# Mutational analysis of a minibinder against an L,D-TPase domain

The target was an L,D-TPase catalytic domain-containing protein from Verrucomicrobiales.

Target sequence: MRGRPSLVINLGEQMVYLFKGGELAGGSPISSGSEGYDTRPGRYSVIEKDIDHKSSIYGDYEDYQGNVIMQNIDNRKDPRPPDTRFEGAKMYYFMRIYGGVGMHQGYLPGYPASHGCIRLPGHMAEKFYYACPQGTPVQVVP

Starting binder sequence: MVIIIKITEEELRAIFKNPRKLKEIFEKYKKSLNEYVFIFLEKVDGDYYIVIVTEKQSKDDLNF

The two are predicted to dock like this:
């Protein structure tokens, strides 16, 4: 498949589609933002790439021994317990599309379950990361 | 598991006209909540293939 890559993320279907030169080149299931953390439809592009991204917002609260005390927190909403620290979630093969939202490797339970990011299965996150240079158009539709 | 399906140009054009065909293939091969179907379109020596890969997810995968 030849041509410039572009992505269409369909939130209703929970699928992402890769196009090359306007021809469909592949697809993957996704898990997008859950209710209250909705992924926003719109026209975006890959504005930043980071193979080993670490979130400054989402993660766990851990004690000083490294034990997880609170899991899957949003540090803007979840108060930090005493004697803990924030450990940012690792977001492998991260491609930012807007604000704090991007595409990355994650767990797909079969429904929208993230804090807004687009989760991809491991192999697809890697394939999309190397297929999509910075500037790749990304359209998010309902 | 890996399944490789050789397709015709007509079948490829049908997929291009209706990208939701990939979702139909995904649902057909989905085995459990812990397995996911990846679907690739590959061109090898002028022939077209759908490559279907199933993969179990690790519980340690990121949840964001």
């Amino acid at each position: 498949m030849r041509g410039r890559p572009s992505l269409v993320i369909n939130l209703g279907e929970q699928m992402v589609y890769l196009f090359k030169g306007g021809e469909l080149a592949g697809g993957s299931p996704i898990s997008s933002g859950s209710e209250g953390y909705d992924t926003r439809p719109g026209r975006y592009s890959v504005i930043e790439k980071d193979i080993d991204h670490k979130s400054s917002i989402y993660g766990d609260y851990e004690d000083y021994q490294g034990n997880v005390i609170m899991q899957n927190i949003d540090n803007r909403k979840d108060p930090r317990p005493p004697d803990t620290r924030f450990e940012g979630a690792k977001m492998y093969y991260f491609m930012r599309i807007y604000g704090g939202v991007g595409m990355h490797q994650g767990y797909l339970p079969g429904y929208p379950a993230s804090h807004g990011c687009i989760r991809l299965p491991g192999h697809m996150a890697e394939k999309f990361y190397y297929a999509c240079p910075q500037g790749t158009p990304v359209q998010v539709v309902p | 598991m890996v399944i490789i399906i050789k397709i015709t140009e007509e079948e490829l054009r049908a997929i291009f006209k209706n990208p939701r065909k990939l979702k139909e293939i995904f649902e057909k091969y989905k085995k459990s909540l812990n397995e996911y179907v990846f679907i690739f379109l590959e061109k090898v020596d002028g022939d077209y293939y759908i490559v279907i890969v199933t993969e179990k997810q690790s519980k340690d995968d990121l949840n964001f």

All structures and binding effects were computed from modelled complexes, not measured.

1. With L22M/Q57D adopted, the target was predicted to be held more weakly. In the starting design, which remained the parent, binder L22 in helix 2 rested against target Y17, L24 and G26. The loop residue Q57 lay against target Y107 and L108 and hydrogen-bonded to the L108 backbone, which a shorter, charged aspartate might fail to reach. The variant could not be placed reliably on the target.

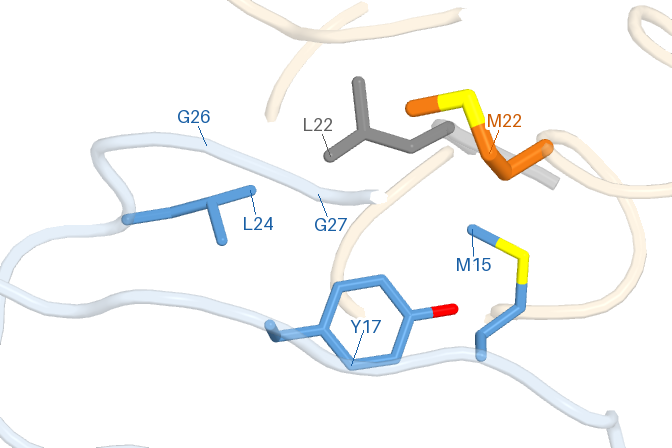
L22M beside target Y17, L24 and G26, with the old side chain gray, the new one orange and target residues blue. These views use one predicted model apiece and draw its polar contacts as dashes; some don't hold up in repeat predictions, and the text doesn't count them.

2. R20W/F40Y likely disfavored complex formation and was dropped. Binder R20 in helix 2 had only grazed target E13 and Y17, while F40 in strand 2 lay against target M124 and K127. Both replacements added bulk, but the modelled binding mode was too uncertain to implicate either.

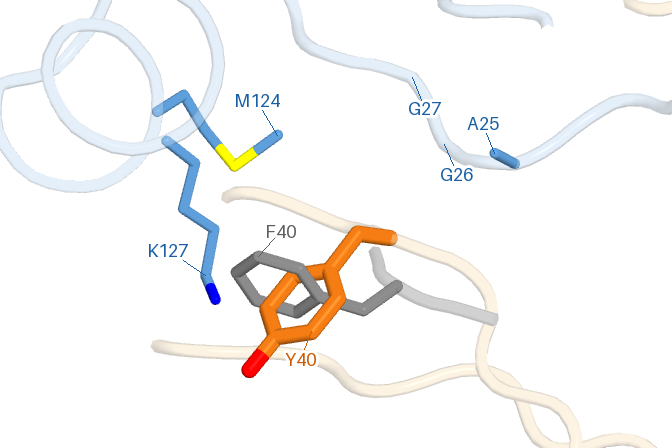
F40Y with target M124 and K127.

3. When K23A/L41M was introduced, predicted affinity fell, and the parent was kept. Binder K23 in helix 2 had contacted target E13 and M15 and hydrogen-bonded to the E13 backbone, which an alanine side chain cannot do. L41 in strand 2 had touched target L24 and A25 and paired with the A25 backbone. No dependable complex emerged to show what methionine did there.

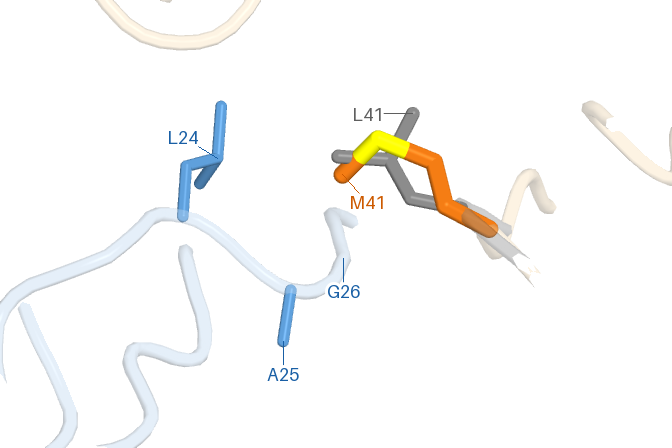
L41M with target L24, A25 and G26.

4. With F40V/Q57R/L62A/F64A made, the binder was expected to bind worse, so the set was discarded. In the binder's C-terminal loop, L62 had contacted target K90 and M91, and F64 had nestled among target Y58, G59, N72, A89 and M91. The mutations shrank both, shortened F40 beside target M124 and put a charge beside target Y107 and L108. Lost nonpolar surface may have contributed, although the variant's position on the target was unresolved.

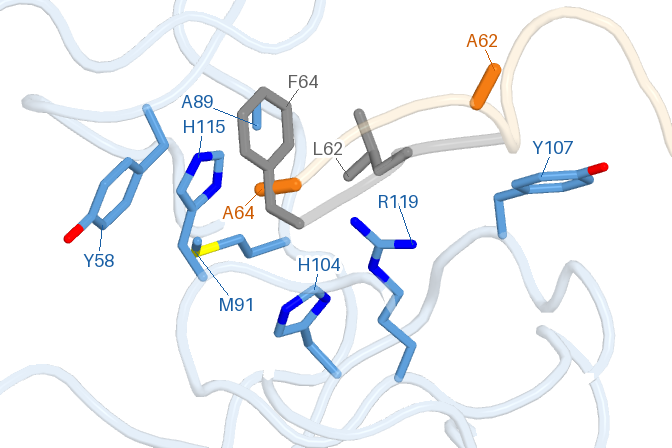
F64A and L62A with target Y58, A89, M91 and Y107.

5. F16Q/N63Q was classified as affinity-enhancing in the prediction and became the parent. Binder F16 in helix 1 had leaned on target M1, E23 and L24; glutamine stayed against L24 and hydrogen-bonded to its backbone. The longer Q63 kept its backbone bond to target R119 and also reached target Y107. Elsewhere, binder E55 gained a hydrogen bond to target H123, while binder Y36 lost its bonds to the target backbone. Either glutamine could have supplied the benefit.

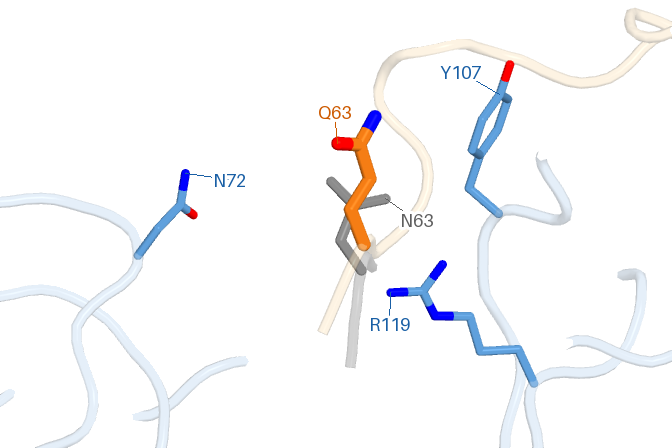
N63Q with target N72, Y107 and R119.

6. On adoption of F38Y/S58A, the target was predicted to be held far more weakly, and the parent stood. Binder F38 in strand 2 had sat against target S28, H123 and M124, whereas the loop residue S58 merely brushed target Y107. An added hydroxyl could have crowded the site around position 38, but there was no trustworthy model of the complex to support this.

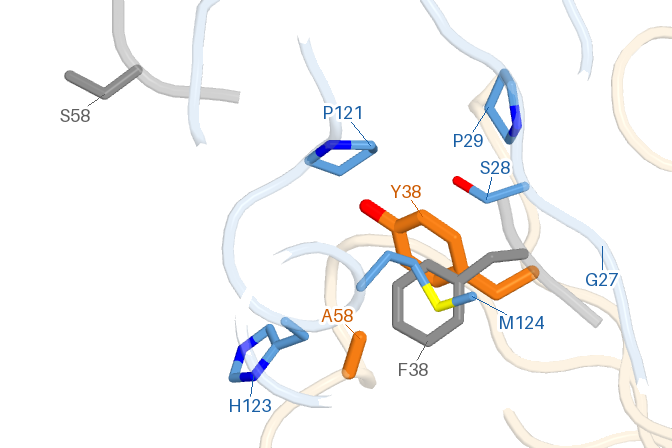
F38Y and S58A with target S28, P121, H123 and M124.

7. P19D/I39L/E55D/F64M likely disfavored complex formation strongly and was not retained. Aspartate put a charge in helix 2 where binder P19 had met target Y17 and L24, and shortened the strand 3 side chain that bonded to target H123. Binder I39 had paired with the target G27 backbone, and F64 had contacted target Y58, A89 and H115. With no reliable placement, these changes could not be separated.

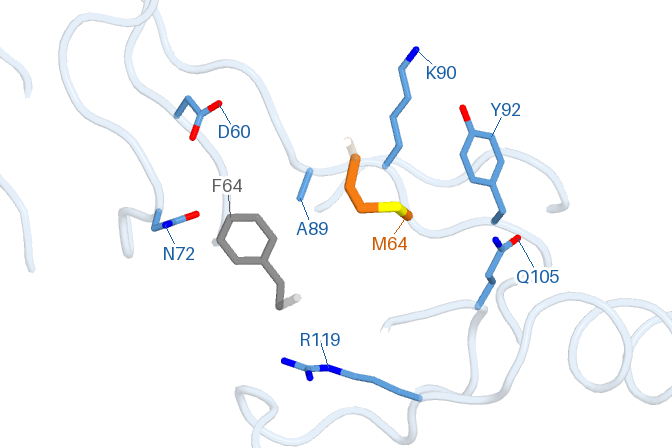
F64M, overlaid on the parent's pose, with target N72, A89 and R119.

8. When L41F/L62F was put into the binder, computed affinity fell, leaving the parent unchanged. Binder F41 reproduced the contacts of leucine with target L24 and A25. F62 kept its backbone pairing with target Y107 but moved from target A89, M91 and H104 to K90 and Y92. The ring may have been too large for the space leucine occupied.

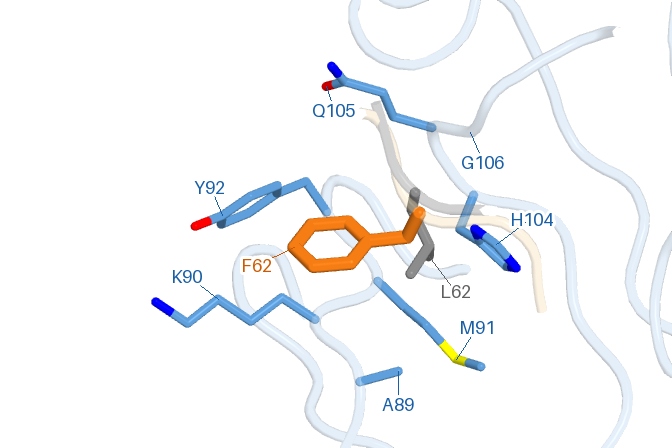
L62F with target A89, K90, M91, Y92 and H104.

9. With E42W/F64L made, the binder was predicted to bind worse, and neither mutation was kept. Binder E42 in strand 2 had been marginally in touch with target K127; tryptophan removed the complementary charge and found no stable contact. L64 retained target Y58, A89 and the backbone bond to R119, but exchanged H115 for M91. An aromatic ring may suit this site between target rings better.

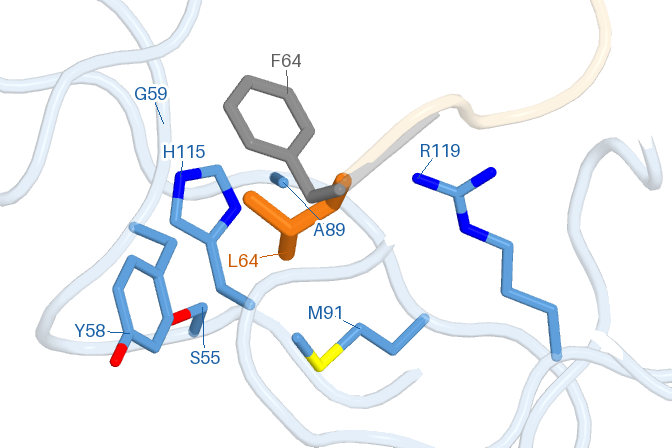
F64L with target Y58, A89, M91 and H115.

10. R20A/L22V/Y36Q/F38H was classified as affinity-reducing by prediction and was set aside. A20 lost the salt bridge that binder R20 made with target E13 in this parent, and the smaller V22 kept target Y17 but not L24 or G26. In strand 2, Q36 gave up the tyrosine's contact with target P121, while H38 shifted toward target L108 and P121. A new salt bridge between binder E42 and target K127 apparently did not offset these losses.

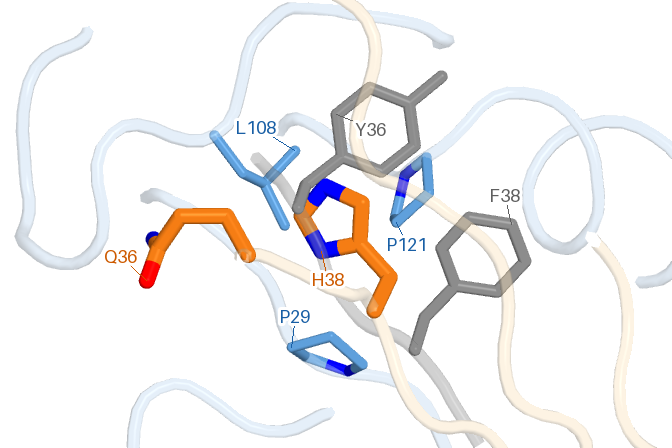
F38H and Y36Q, with the parent overlaid on the new pose, beside target P29, L108 and P121.

11. With F26Y/F40L/L62S/F64Y adopted, the target was predicted to be held more tightly, and this variant became the parent. Binder Y26 in helix 2 still met target P29, L40 kept target K127 but not M124, and S62 made no persistent contact. Y64 preserved a ring against target Y58 and H115 and the backbone bond to R119. The contacts did not explain the gain, but suggested that a large nonpolar residue at 62 was dispensable.

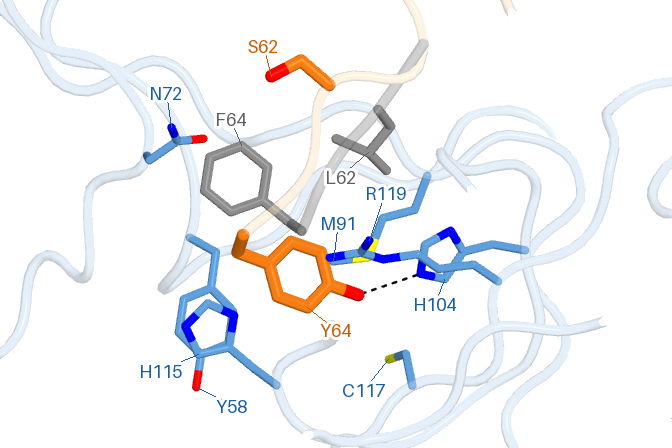
F64Y and L62S with target Y58, M91, H115 and R119.

12. Y36F/L41R likely disfavored complex formation and was not carried forward. In this parent, binder Y36 hydrogen-bonded to the target L108 backbone and touched L108 and P121; without the hydroxyl, only the L108 packing remained. R41 kept the backbone pairing with target A25 but traded nonpolar contact with target L24 for a bond to its backbone. Either loss could have been responsible.

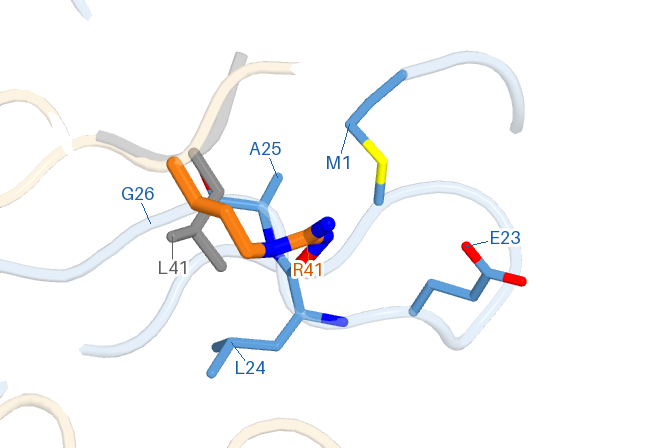
L41R with target E23, L24 and A25.

13. When V2K/F38G was introduced, predicted affinity rose sharply, giving a new parent. Position 2, in binder strand 1, had no lasting target contact before or after. Glycine removed the ring that had lain against target S28, H123 and M124, and itself hardly touched the target. Meanwhile, binder L22 reached target G27, Y26 reached target M15, and V53 formed a backbone hydrogen bond to target H123. Removing the ring may have let the surfaces settle closer, consistent with the poorer variants carrying tyrosine or histidine there, although F38G was never tested alone.

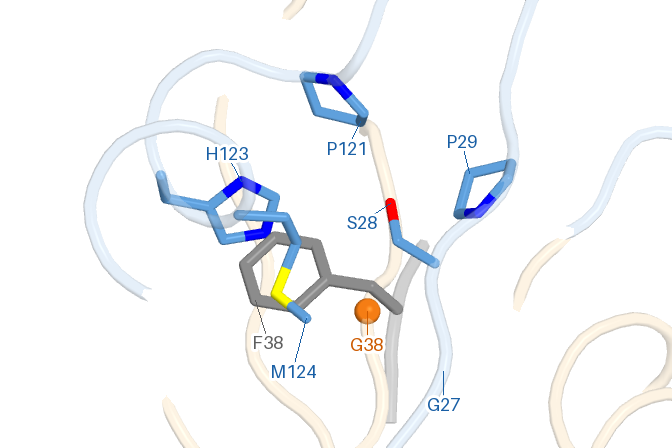
F38G with target G27, S28, H123 and M124.

14. With Q16Y/E55V made, the binder was expected to bind far worse, and the parent was retained. Binder Y16 replaced the hydrogen bond to the target L24 backbone with one to target E23. E55 had bonded to the backbone of target G122 and H123, at the start of a helix, where a carboxylate is typically well suited. Valine could not do this and touched only target P121, a plausible contributor to the decline.

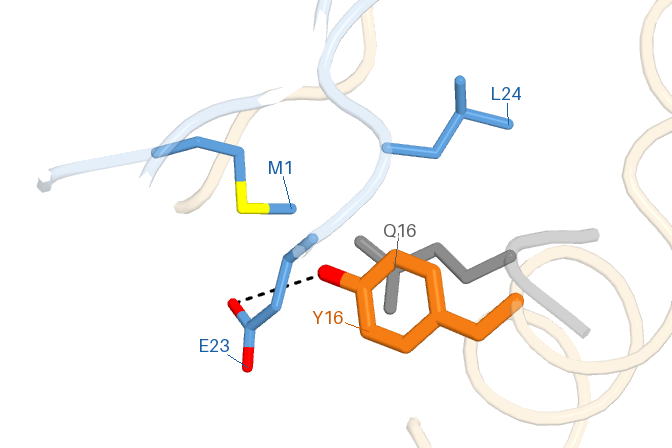
Q16Y with target M1, E23 and L24.

15. Y36W/E55S was classified as affinity-reducing in the model and was dropped. Binder W36 still lay against target L108 and P121 but lacked the hydrogen bond to the L108 backbone. The short S55 touched target H123 without bonding to it or to G122. Both mutations thus removed bonds to the target backbone, and binder K2 also came near the like-charged target K127.

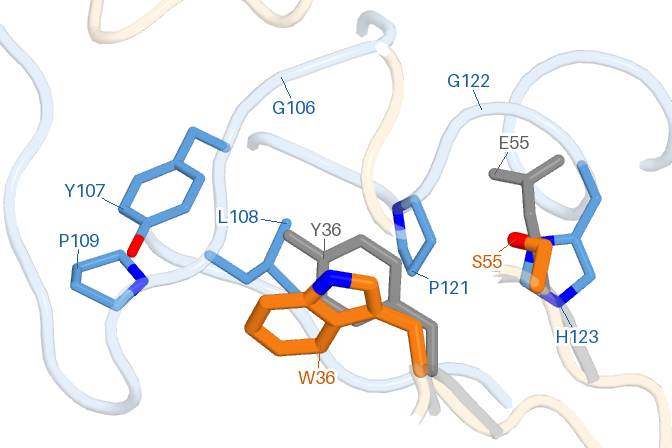
Y36W and E55S with target L108, P121, G122 and H123.

16. With L12F/K23R adopted, the target was predicted to be held more tightly, and both mutations were kept. Binder F12 in helix 1 contacted target M1, as leucine had. R23 stayed against target E13 and M15, and its guanidinium formed a salt bridge with E13 in place of the lysine's bond to that residue's backbone. Binder Q16 switched from target L24 to E23, and L40 regained target M124. The salt bridge may have helped, but its effect was not isolated.

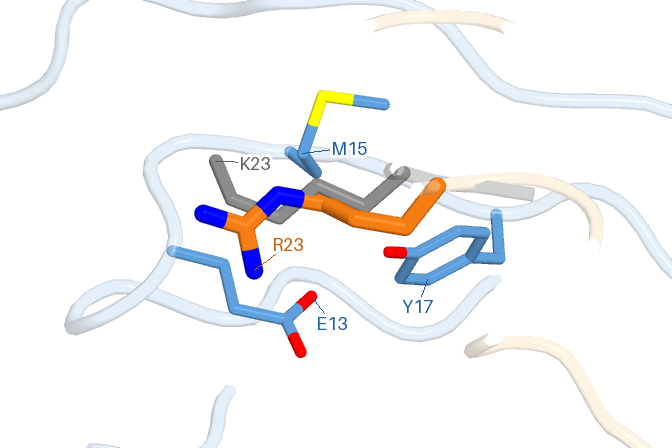
K23R with target E13, M15 and Y17.

Variant 16 was the best design overall. It carried V2K/L12F/F16Q/K23R/F26Y/F38G/F40L/L62S/N63Q/F64Y, had a confidently modelled interface and was predicted to bind far better than the starting design.

Final binder sequence: MKIIIKITEEEFRAIQKNPRKLREIYEKYKKSLNEYVGILLEKVDGDYYIVIVTEKQSKDDSQY

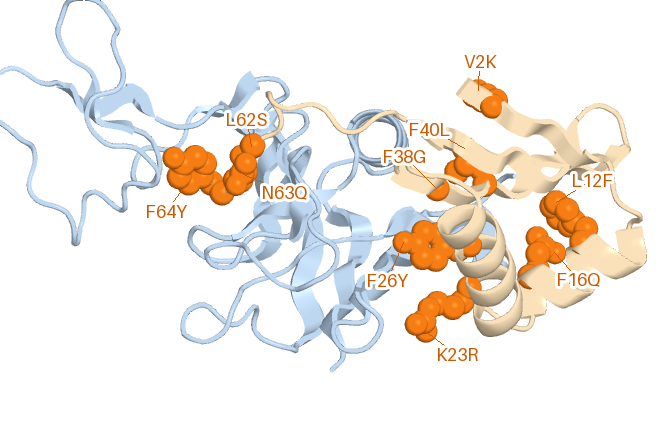
The final complex, with the target pale blue, the binder pale orange and side chains that differ from the start as orange spheres.

For this target, the predictions favored a binder strand pairing through I39 and L41 with target G27 and A25, with glycine at 38 and leucine at 40 and 41. Alongside it, they favored nonpolar P19 and L22 against target Y17 and L24, a ring at 26 against target M15 and P29, and glutamine at 16 near target E23 and L24. Binder R23 and E42 supplied charges complementary to target E13 and K127. Tyrosine at 36 and glutamate at 55 bonded to the target backbone at L108 and at G122 and H123, and every variant replacing either fared worse. In the final model, the binder's tail held target Y107 and R119 through backbone bonds and ended in Y64, which contacted target Y58 and H115 and hydrogen-bonded to target G59, D60 and N72.

The predictions argued against rings at 38 or 62, non-aromatic residues at 64, shortening 22, 23 or 55, and removing the hydroxyl at 36. Because every variant combined mutations, these preferences remain inferences.